Substitutions in a Minibinder Against a DUF3793 Domain-Containing Protein

The target was a DUF3793 domain-containing protein from Eubacteriales, and the binder was a minibinder of 90 residues.

Target sequence: MSDEMIIEHCSPTLAGIKTGNLFSCEYSDRQCFLKEICRLNRVLVKKGINAIPVRYSENRVLIYVFRPAFLAKDFKDNDTASLLEELGYEATDVRACVRCLSKKLFNLSSSKEFPHEIGLFLGYPVDDVKGFMKHKGECSKCTGRWKVYGDVERAKQTFDKYDKCTRDYMKRFRAGTSLDSLTVFA

Starting binder sequence: MKKKSKKLIKKLKKIFNKEIKKIAKIAKKTGSEKAEIAYWLLVSLEVIIDHFVEDVNKSDSDKKDFKNAIKLLIILLEEFFSVIYYYIKK

Predicted structure:
Amino acid sequence: MSDEMIIEHCSPTLAGIKTGNLFSCEYSDRQCFLKEICRLNRVLVKKGINAIPVRYSENRVLIYVFRPAFLAKDFKDNDTASLLEELGYEATDVRACVRCLSKKLFNLSSSKEFPHEIGLFLGYPVDDVKGFMKHKGECSKCTGRWKVYGDVERAKQTFDKYDKCTRDYMKRFRAGTSLDSLTVFA
Amino acid sequence: MKKKSKKLIKKLKKIFNKEIKKIAKIAKKTGSEKAEIAYWLLVSLEVIIDHFVEDVNKSDSDKKDFKNAIKLLIILLEEFFSVIYYYIKK
Repeated sequence: MSDEMIIEHCSPTLAGIKTGNLFSCEYSDRQCFLKEICRLNRVLVKKGINAIPVRYSENRVLIYVFRPAFLAKDFKDNDTASLLEELGYEATDVRACVRCLSKKLFNLSSSKEFPHEIGLFLGYPVDDVKGFMKHKGECSKCTGRWKVYGDVERAKQTFDKYDKCTRDYMKRFRAGTSLDSLTVFA
Repeated sequence: MKKKSKKLIKKLKKIFNKEIKKIAKIAKKTGSEKAEIAYWLLVSLEVIIDHFVEDVNKSDSDKKDFKNAIKLLIILLEEFFSVIYYYIKK
């Protein structure tokens, strides 16, 4: 897991414009990977970002990179908190929410549904998360980083903002700017 | 499933949960940025430990797989506490 990979997948979170990102990568040696997670957290934690491996498979790991302060703020929204409580989360305890999501992701099997509420942990609009769950991923109004069921124009503006952020960050990284310098304190 | 191993892992989780509660109190009481950082690093470590516990519980593997899991846990403890102490002692 490299700094370039983090920037490619997580730039909106690094820039302080998104609550979190989720991505998977390959690993061959769990010990080396876990040392890389610790190194990554040394760089990012002082900027308000945590990186947590939330699911391992044979040769892939799913990594949640997020801003706990943004997550806590998102969960104060009444609609978001209500949905989380319906799904068994303690919405006022963000640590417990992250642990609960991690347990759901870790215990996934081929017969279990993916926890679609994960969009709330990534900063997706609650109406789009609700719409996805209601329609089981069908009949969206448009699709980008997530499937849109609510305000299409706002979502498209957000997709464009995230895409521009990622392109800018990748360009600056390849020109020599470090991960630490790219990551906004927020 | 190995009862000794489960007991040890449960004891480790209890110790970490106690430390997490201490740091959470300091962060809430002082508003300290250092304490908030330490708190979320401990949450991250606790999540990783939960994954190791579930790996041990799901494995019908021999003692070698369990010993490897414990070695990984010790490495994680050393690395995460190194980061935590750096931020706390500032």

Both the structures and the binding changes described here came from computer models that predict an interface and score it; none of them was measured.

The first candidate carried the substitution V43T in helix 2 of the binder. Its predicted binding was unchanged, and the starting sequence was kept. V43 had rested against R95 of the target, and T43 stayed against that residue while adding a hydrogen bond to it. Threonine is close to valine in size, so the swap probably altered the contact too little to matter. A contact between the binder's F52 and L34 of the target was also lost.

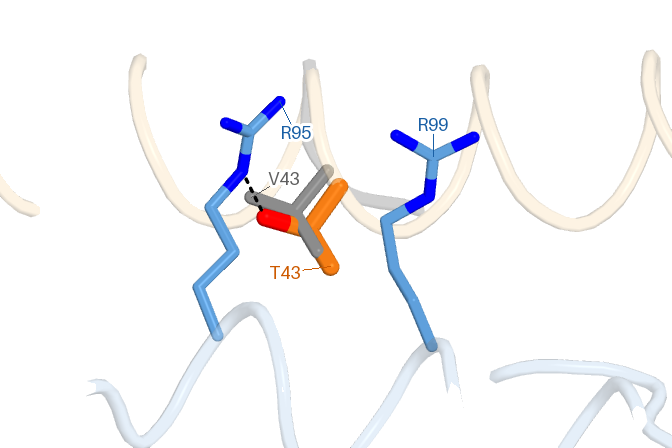
Close-up of V43T with target residues R95 and R99; the old side chain is gray, the new one orange and the target's residues blue. Each close-up shows one of several predicted models, with close polar atoms joined by dashes; the discussion ignores those that don't recur across predictions.

The next candidate carried N17K, in helix 1 of the binder. This substitution was predicted to be tolerated, with no change in binding, and it was not carried forward. Neither N17 nor K17 held a steady contact with the target. The new positive charge therefore had no evident partner, which is consistent with the flat result.

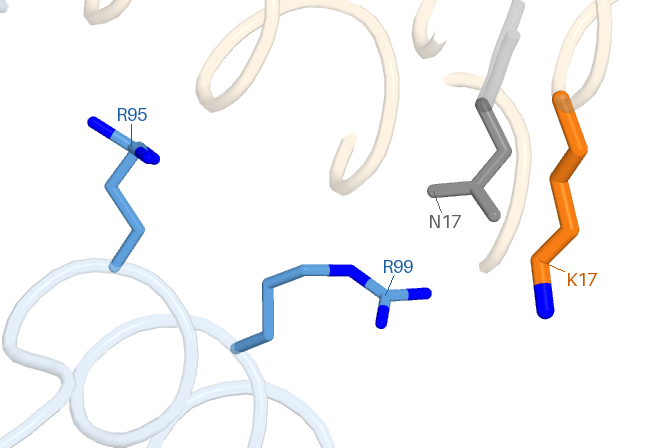
Close-up of N17K with target residues R95 and R99.

H51Y followed, in helix 2. Predicted affinity was about the same as that of the best design so far, which remained the starting sequence. The side chain of H51 had made hydrogen bonds to the backbone of P53 and V54 and a further one to S102, while lying against V54, Y56 and F106. Y51 gave up those hydrogen bonds and lay against F33, P53, Y56 and F106. The larger aromatic ring may have made up in nonpolar contact for what was lost in polar contact. Small shifts also appeared at the binder's S44, L72, I75 and L76.

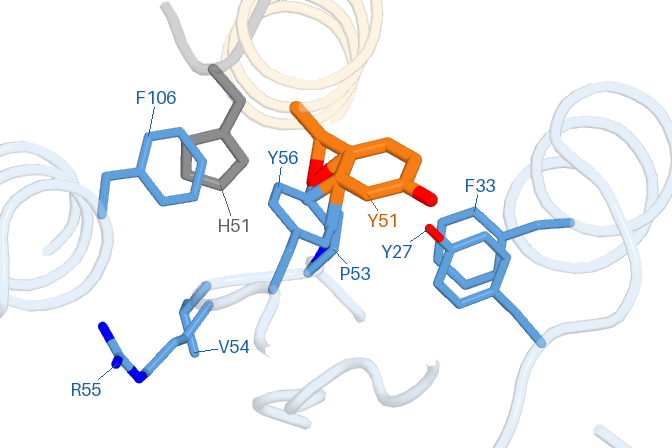
Close-up of H51Y with target residues Y27, F33, P53, V54, R55, Y56 and F106.

In the next candidate, W40 in helix 2 was replaced by threonine (W40T). Predicted binding was reduced, and the substitution was dropped. W40 had covered F66, P68, V94, R95 and V98 of the target, and its backbone had formed a hydrogen bond to N50. The model could not place T40 with any confidence. Threonine is far smaller than tryptophan and has no aromatic ring, so it probably could not cover the same nonpolar surface.

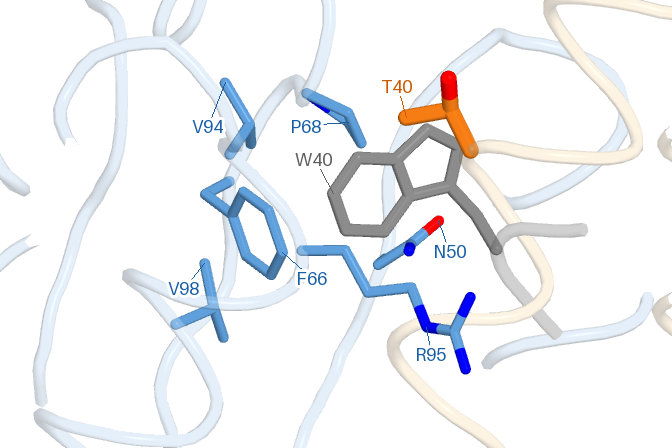
Close-up of W40T with target residues N50, F66, P68, V94, R95 and V98.

E54D shortened an acidic side chain near the end of helix 2. Predicted binding was unchanged, and the starting sequence still stood. Both E54 and D54 lay against F106 of the target. The charge was preserved and the same neighbor was reached, which may be why the shorter side chain was tolerated. The binder's L72 lost its contact with R30.

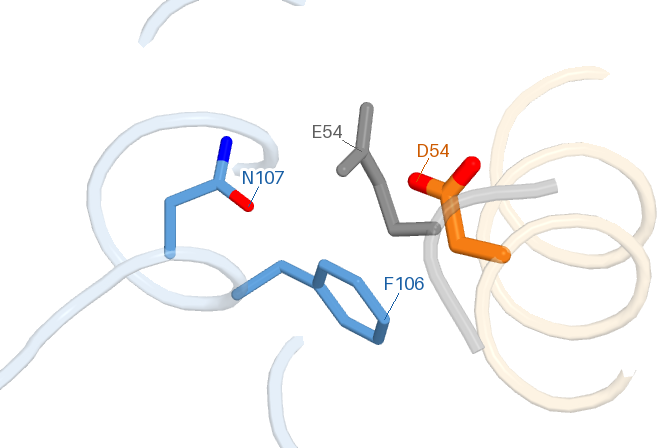
Close-up of E54D with target residues F106 and N107.

The candidate after that carried Y39L, also in helix 2. Predicted affinity was much higher, and Y39L was carried forward into the best design so far. The contacts do not account for so large a gain: Y39 had rested against R95 of the target, and L39 did the same, while the binder's F52 lost its contact with L34. The result showed only that the tyrosine's ring and hydroxyl were not needed at this position.

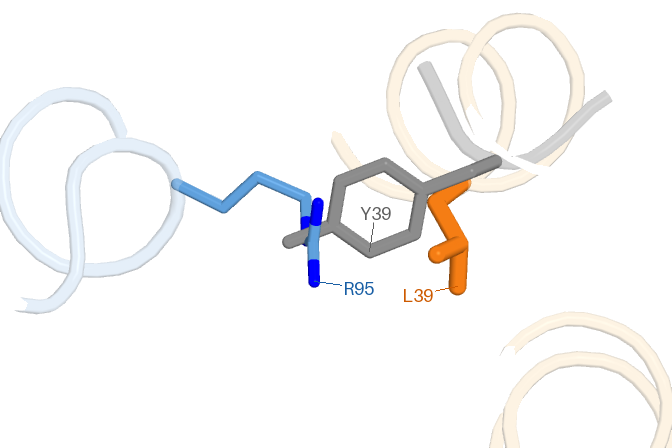
Close-up of Y39L with target residue R95.

The same position was then changed again, from the new leucine to alanine (L39A). Predicted binding was reduced relative to the best design so far, and L39 was retained. A39 still touched R95, and the binder's Y87 gained a contact with K46. Alanine has much less nonpolar surface than leucine, so the contact with R95 was probably thinner even though the partner was the same.

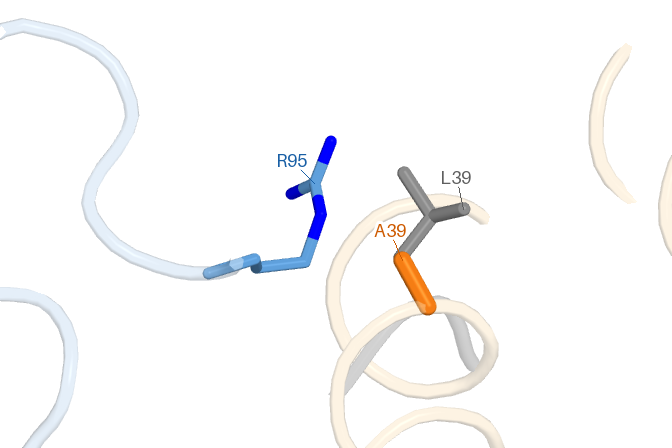
Close-up of L39A with target residue R95.

D55N replaced an acidic residue at the end of helix 2 with its neutral counterpart. It was predicted to be strongly damaging and was rejected. D55 had formed a salt bridge with R30 of the target; N55 still lay against R30, but without the charge pairing. Since the two side chains are nearly the same size, the lost negative charge is the likeliest reason for the fall.

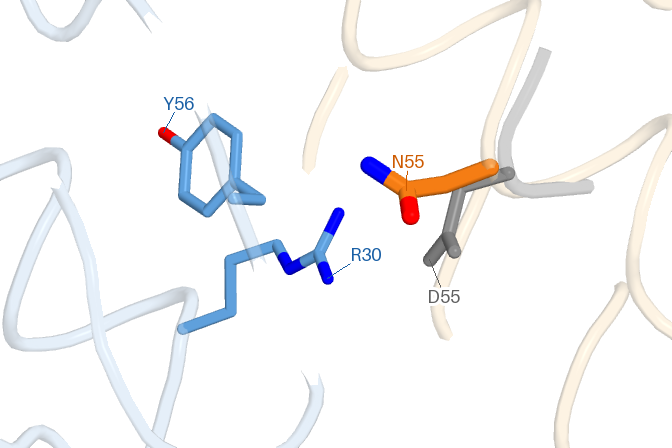
Close-up of D55N with target residues R30 and Y56.

The next substitution was F52L, in helix 2. Predicted binding was improved, and F52L joined Y39L in the best design so far. By this stage F52 had no steady contact with the target, and L52 made only a marginal one with R30. So slight a contact does not explain the gain, although it does suggest that the aromatic ring was serving little purpose there.

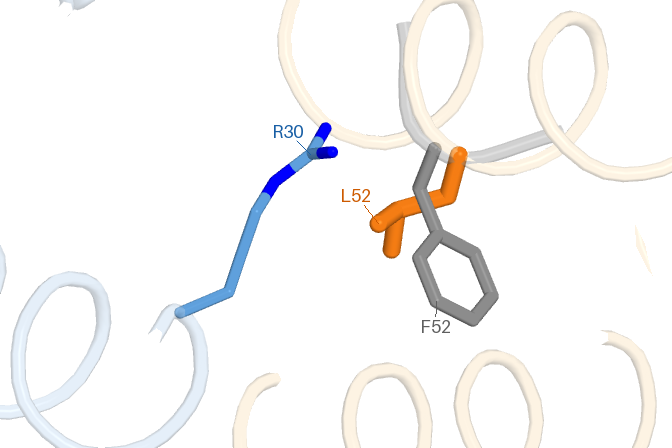
Close-up of F52L with target residue R30.

Two substitutions were then made together: S32P, in a loop, and L72T, in helix 3. The pair was predicted to be damaging, and neither was kept. Residue 32 had no steady contact with the target before or after the change. L72 had lain against R30, Q31 and L34, whereas T72 only grazed Q31 and L34. Elsewhere, the binder's F80 gained a contact with I37, and K28 no longer sat close to the like charge of R95. The loss could have come from the proline, the threonine or both, and this candidate could not separate them.

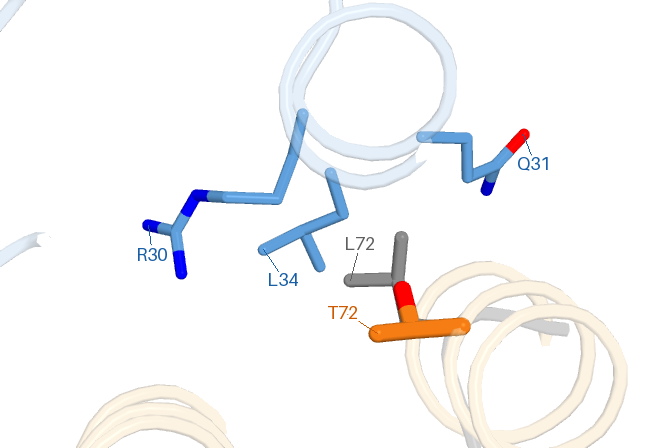
Close-up of L72T with target residues R30, Q31 and L34.

L76Y placed a larger, aromatic side chain in helix 3. Predicted affinity was lower, and L76 was restored. The contacts pointed the other way: L76 had made only slight contact with L34 of the target, while Y76 lay firmly against it, and the side chain of H51 regained a hydrogen bond to the backbone of V54. The listed contacts therefore leave this result unexplained.

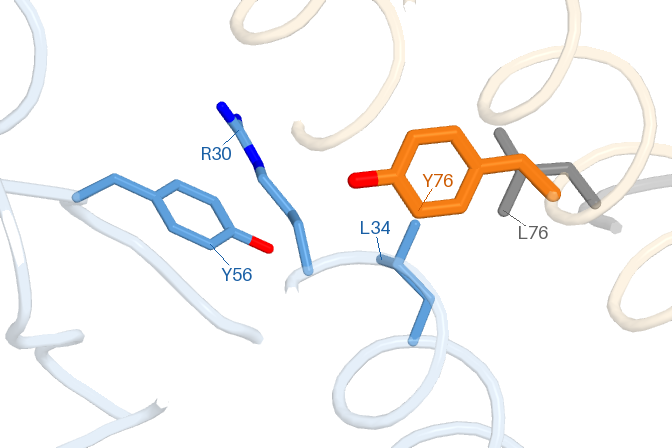
Close-up of L76Y with target residues R30, L34 and Y56.

V83D, also in helix 3, exchanged a nonpolar side chain for an acidic one. It was predicted to be tolerated, with binding unchanged, and it was not carried forward. V83 had rested against R42 of the target; D83 kept that contact and added a salt bridge. The binder's E79 already paired with R42, so a second negative charge may have been largely redundant.

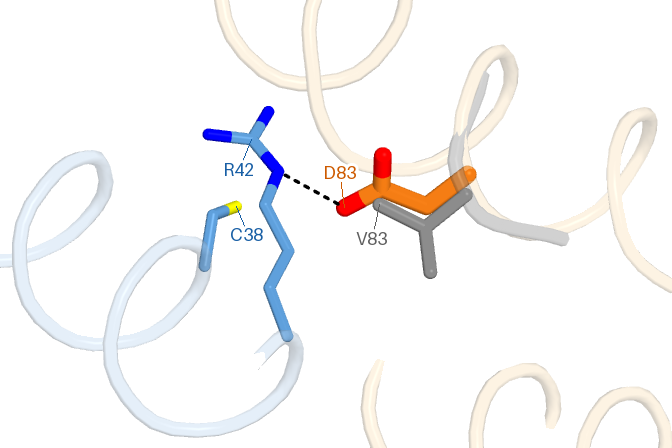
Close-up of V83D with target residues C38 and R42.

The next candidate combined W40Y in helix 2 with I75S in helix 3. Predicted binding was reduced, and both substitutions were dropped. Y40 kept contact with F66, P68, R95 and V98 and touched N50, but lost V94. I75 had lain against Q31 and K35, while S75 made only faint contact with Q31 and L34. The binder also shifted on the target, and the contacts of E36 and L39 with R95 disappeared as K34, I37 and V43 found new neighbors. Both new side chains offered less nonpolar surface, but their separate shares in the loss are unknown.

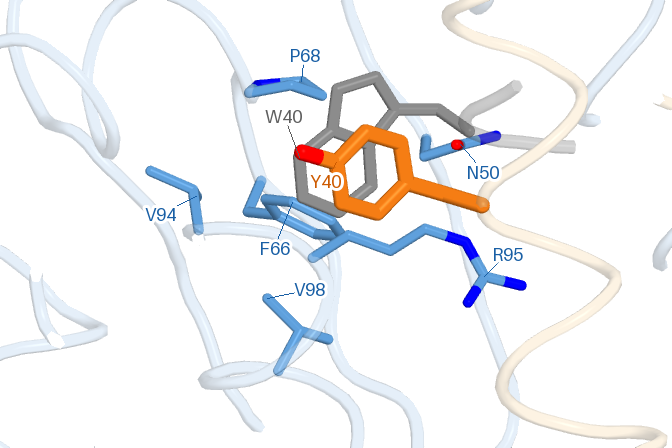
Close-up of W40Y with target residues N50, F66, P68, V94, R95 and V98.

F80W enlarged an aromatic side chain in helix 3. Predicted affinity was unchanged, and F80 stayed in place. F80 had rested against C38 of the target; W80 did so too and reached I37 as well. The added contact evidently brought no predicted advantage, perhaps because phenylalanine already covered enough of this nonpolar patch.

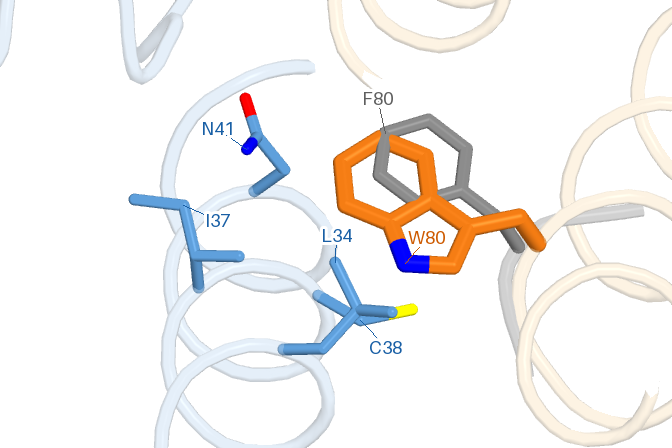
Close-up of F80W with target residues L34, I37, C38 and N41.

L52H returned to a position changed earlier, replacing the leucine with histidine. It was predicted to be damaging, and L52 was retained. The marginal contact between L52 and R30 vanished, and H52 had no steady contact of its own. A polar ring that can carry positive charge may be poorly suited to a place near an arginine.

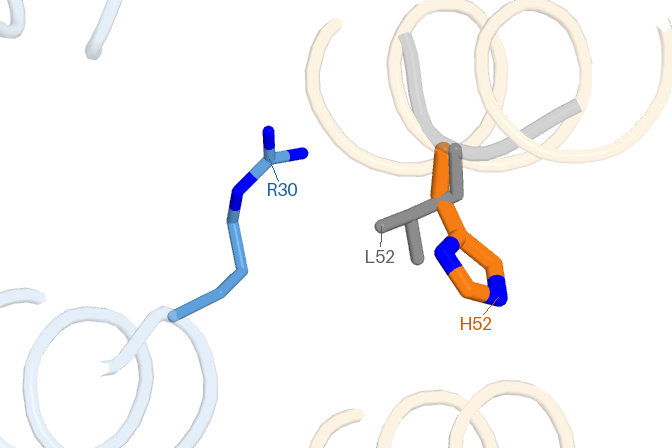
Close-up of L52H with target residue R30.

The last candidate paired L72A with V83L, both in helix 3. Predicted binding was improved, and both substitutions were carried forward. A72 only brushed Q31 and L34, where L72 had lain against R30, Q31 and L34. L83 kept the contact with R42 and added N41. Elsewhere, V43 reached R99, and the side chain of H51 formed a hydrogen bond to the backbone of V54. The larger nonpolar side chain at position 83 may have helped, but the two substitutions were not tested apart.

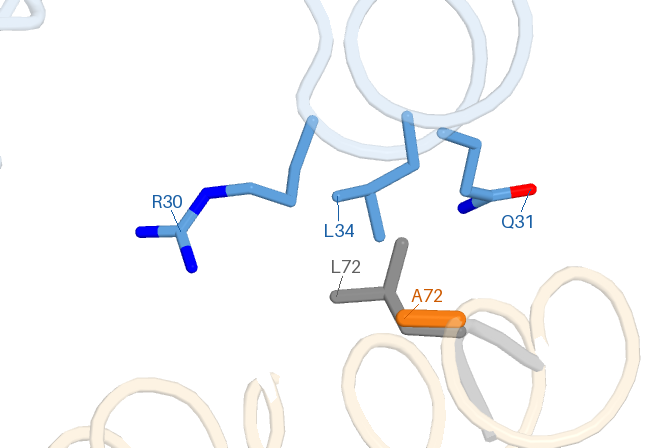
Close-up of L72A with target residues R30, Q31 and L34.

The best design overall therefore carried Y39L, F52L, L72A and V83L, and its predicted affinity was much higher than that of the starting sequence.

Final binder sequence: MKKKSKKLIKKLKKIFNKEIKKIAKIAKKTGSEKAEIALWLLVSLEVIIDHLVEDVNKSDSDKKDFKNAIKALIILLEEFFSLIYYYIKK

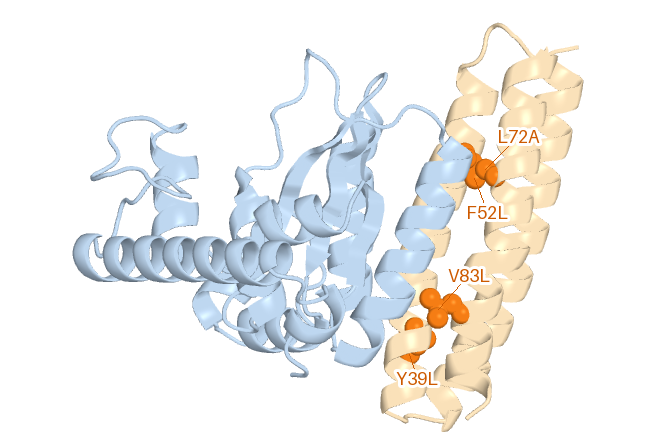
The whole final complex, with the target in pale blue, the binder in pale orange and the side chains that differ from the start shown as orange spheres.

Taken together, the predictions favored a binder whose helix 2 supplied most of the contact, supported by helix 3. Position 40 called for a large aromatic side chain, best served by tryptophan against F66, P68, V94, R95 and V98: threonine was unfavorable, and tyrosine fared worse in a candidate that also changed I75. Position 55 needed a negative charge facing R30, and neutralizing it was the most damaging change seen. Leucine was favored at position 39, over both tyrosine and alanine, and at position 52, over both phenylalanine and histidine, although the contacts explained these preferences only in part.

In helix 3, leucine was preferred to tyrosine at position 76. Alanine at 72 and leucine at 83 were favored as a pair, so their individual value remained open, as did the effect of threonine at 72, which was tried only alongside S32P. Positions 43, 51, 54 and 80 accepted the similar or larger side chains tried there, and were less promising places to seek gains. E46 and E79, predicted to pair with R99 and R42, were never varied; keeping their charge is a sensible precaution rather than a tested rule. The changes to avoid were the loss of the acid opposite R30, the loss of tryptophan's broad nonpolar surface, and the assumption that an added contact would by itself strengthen predicted binding.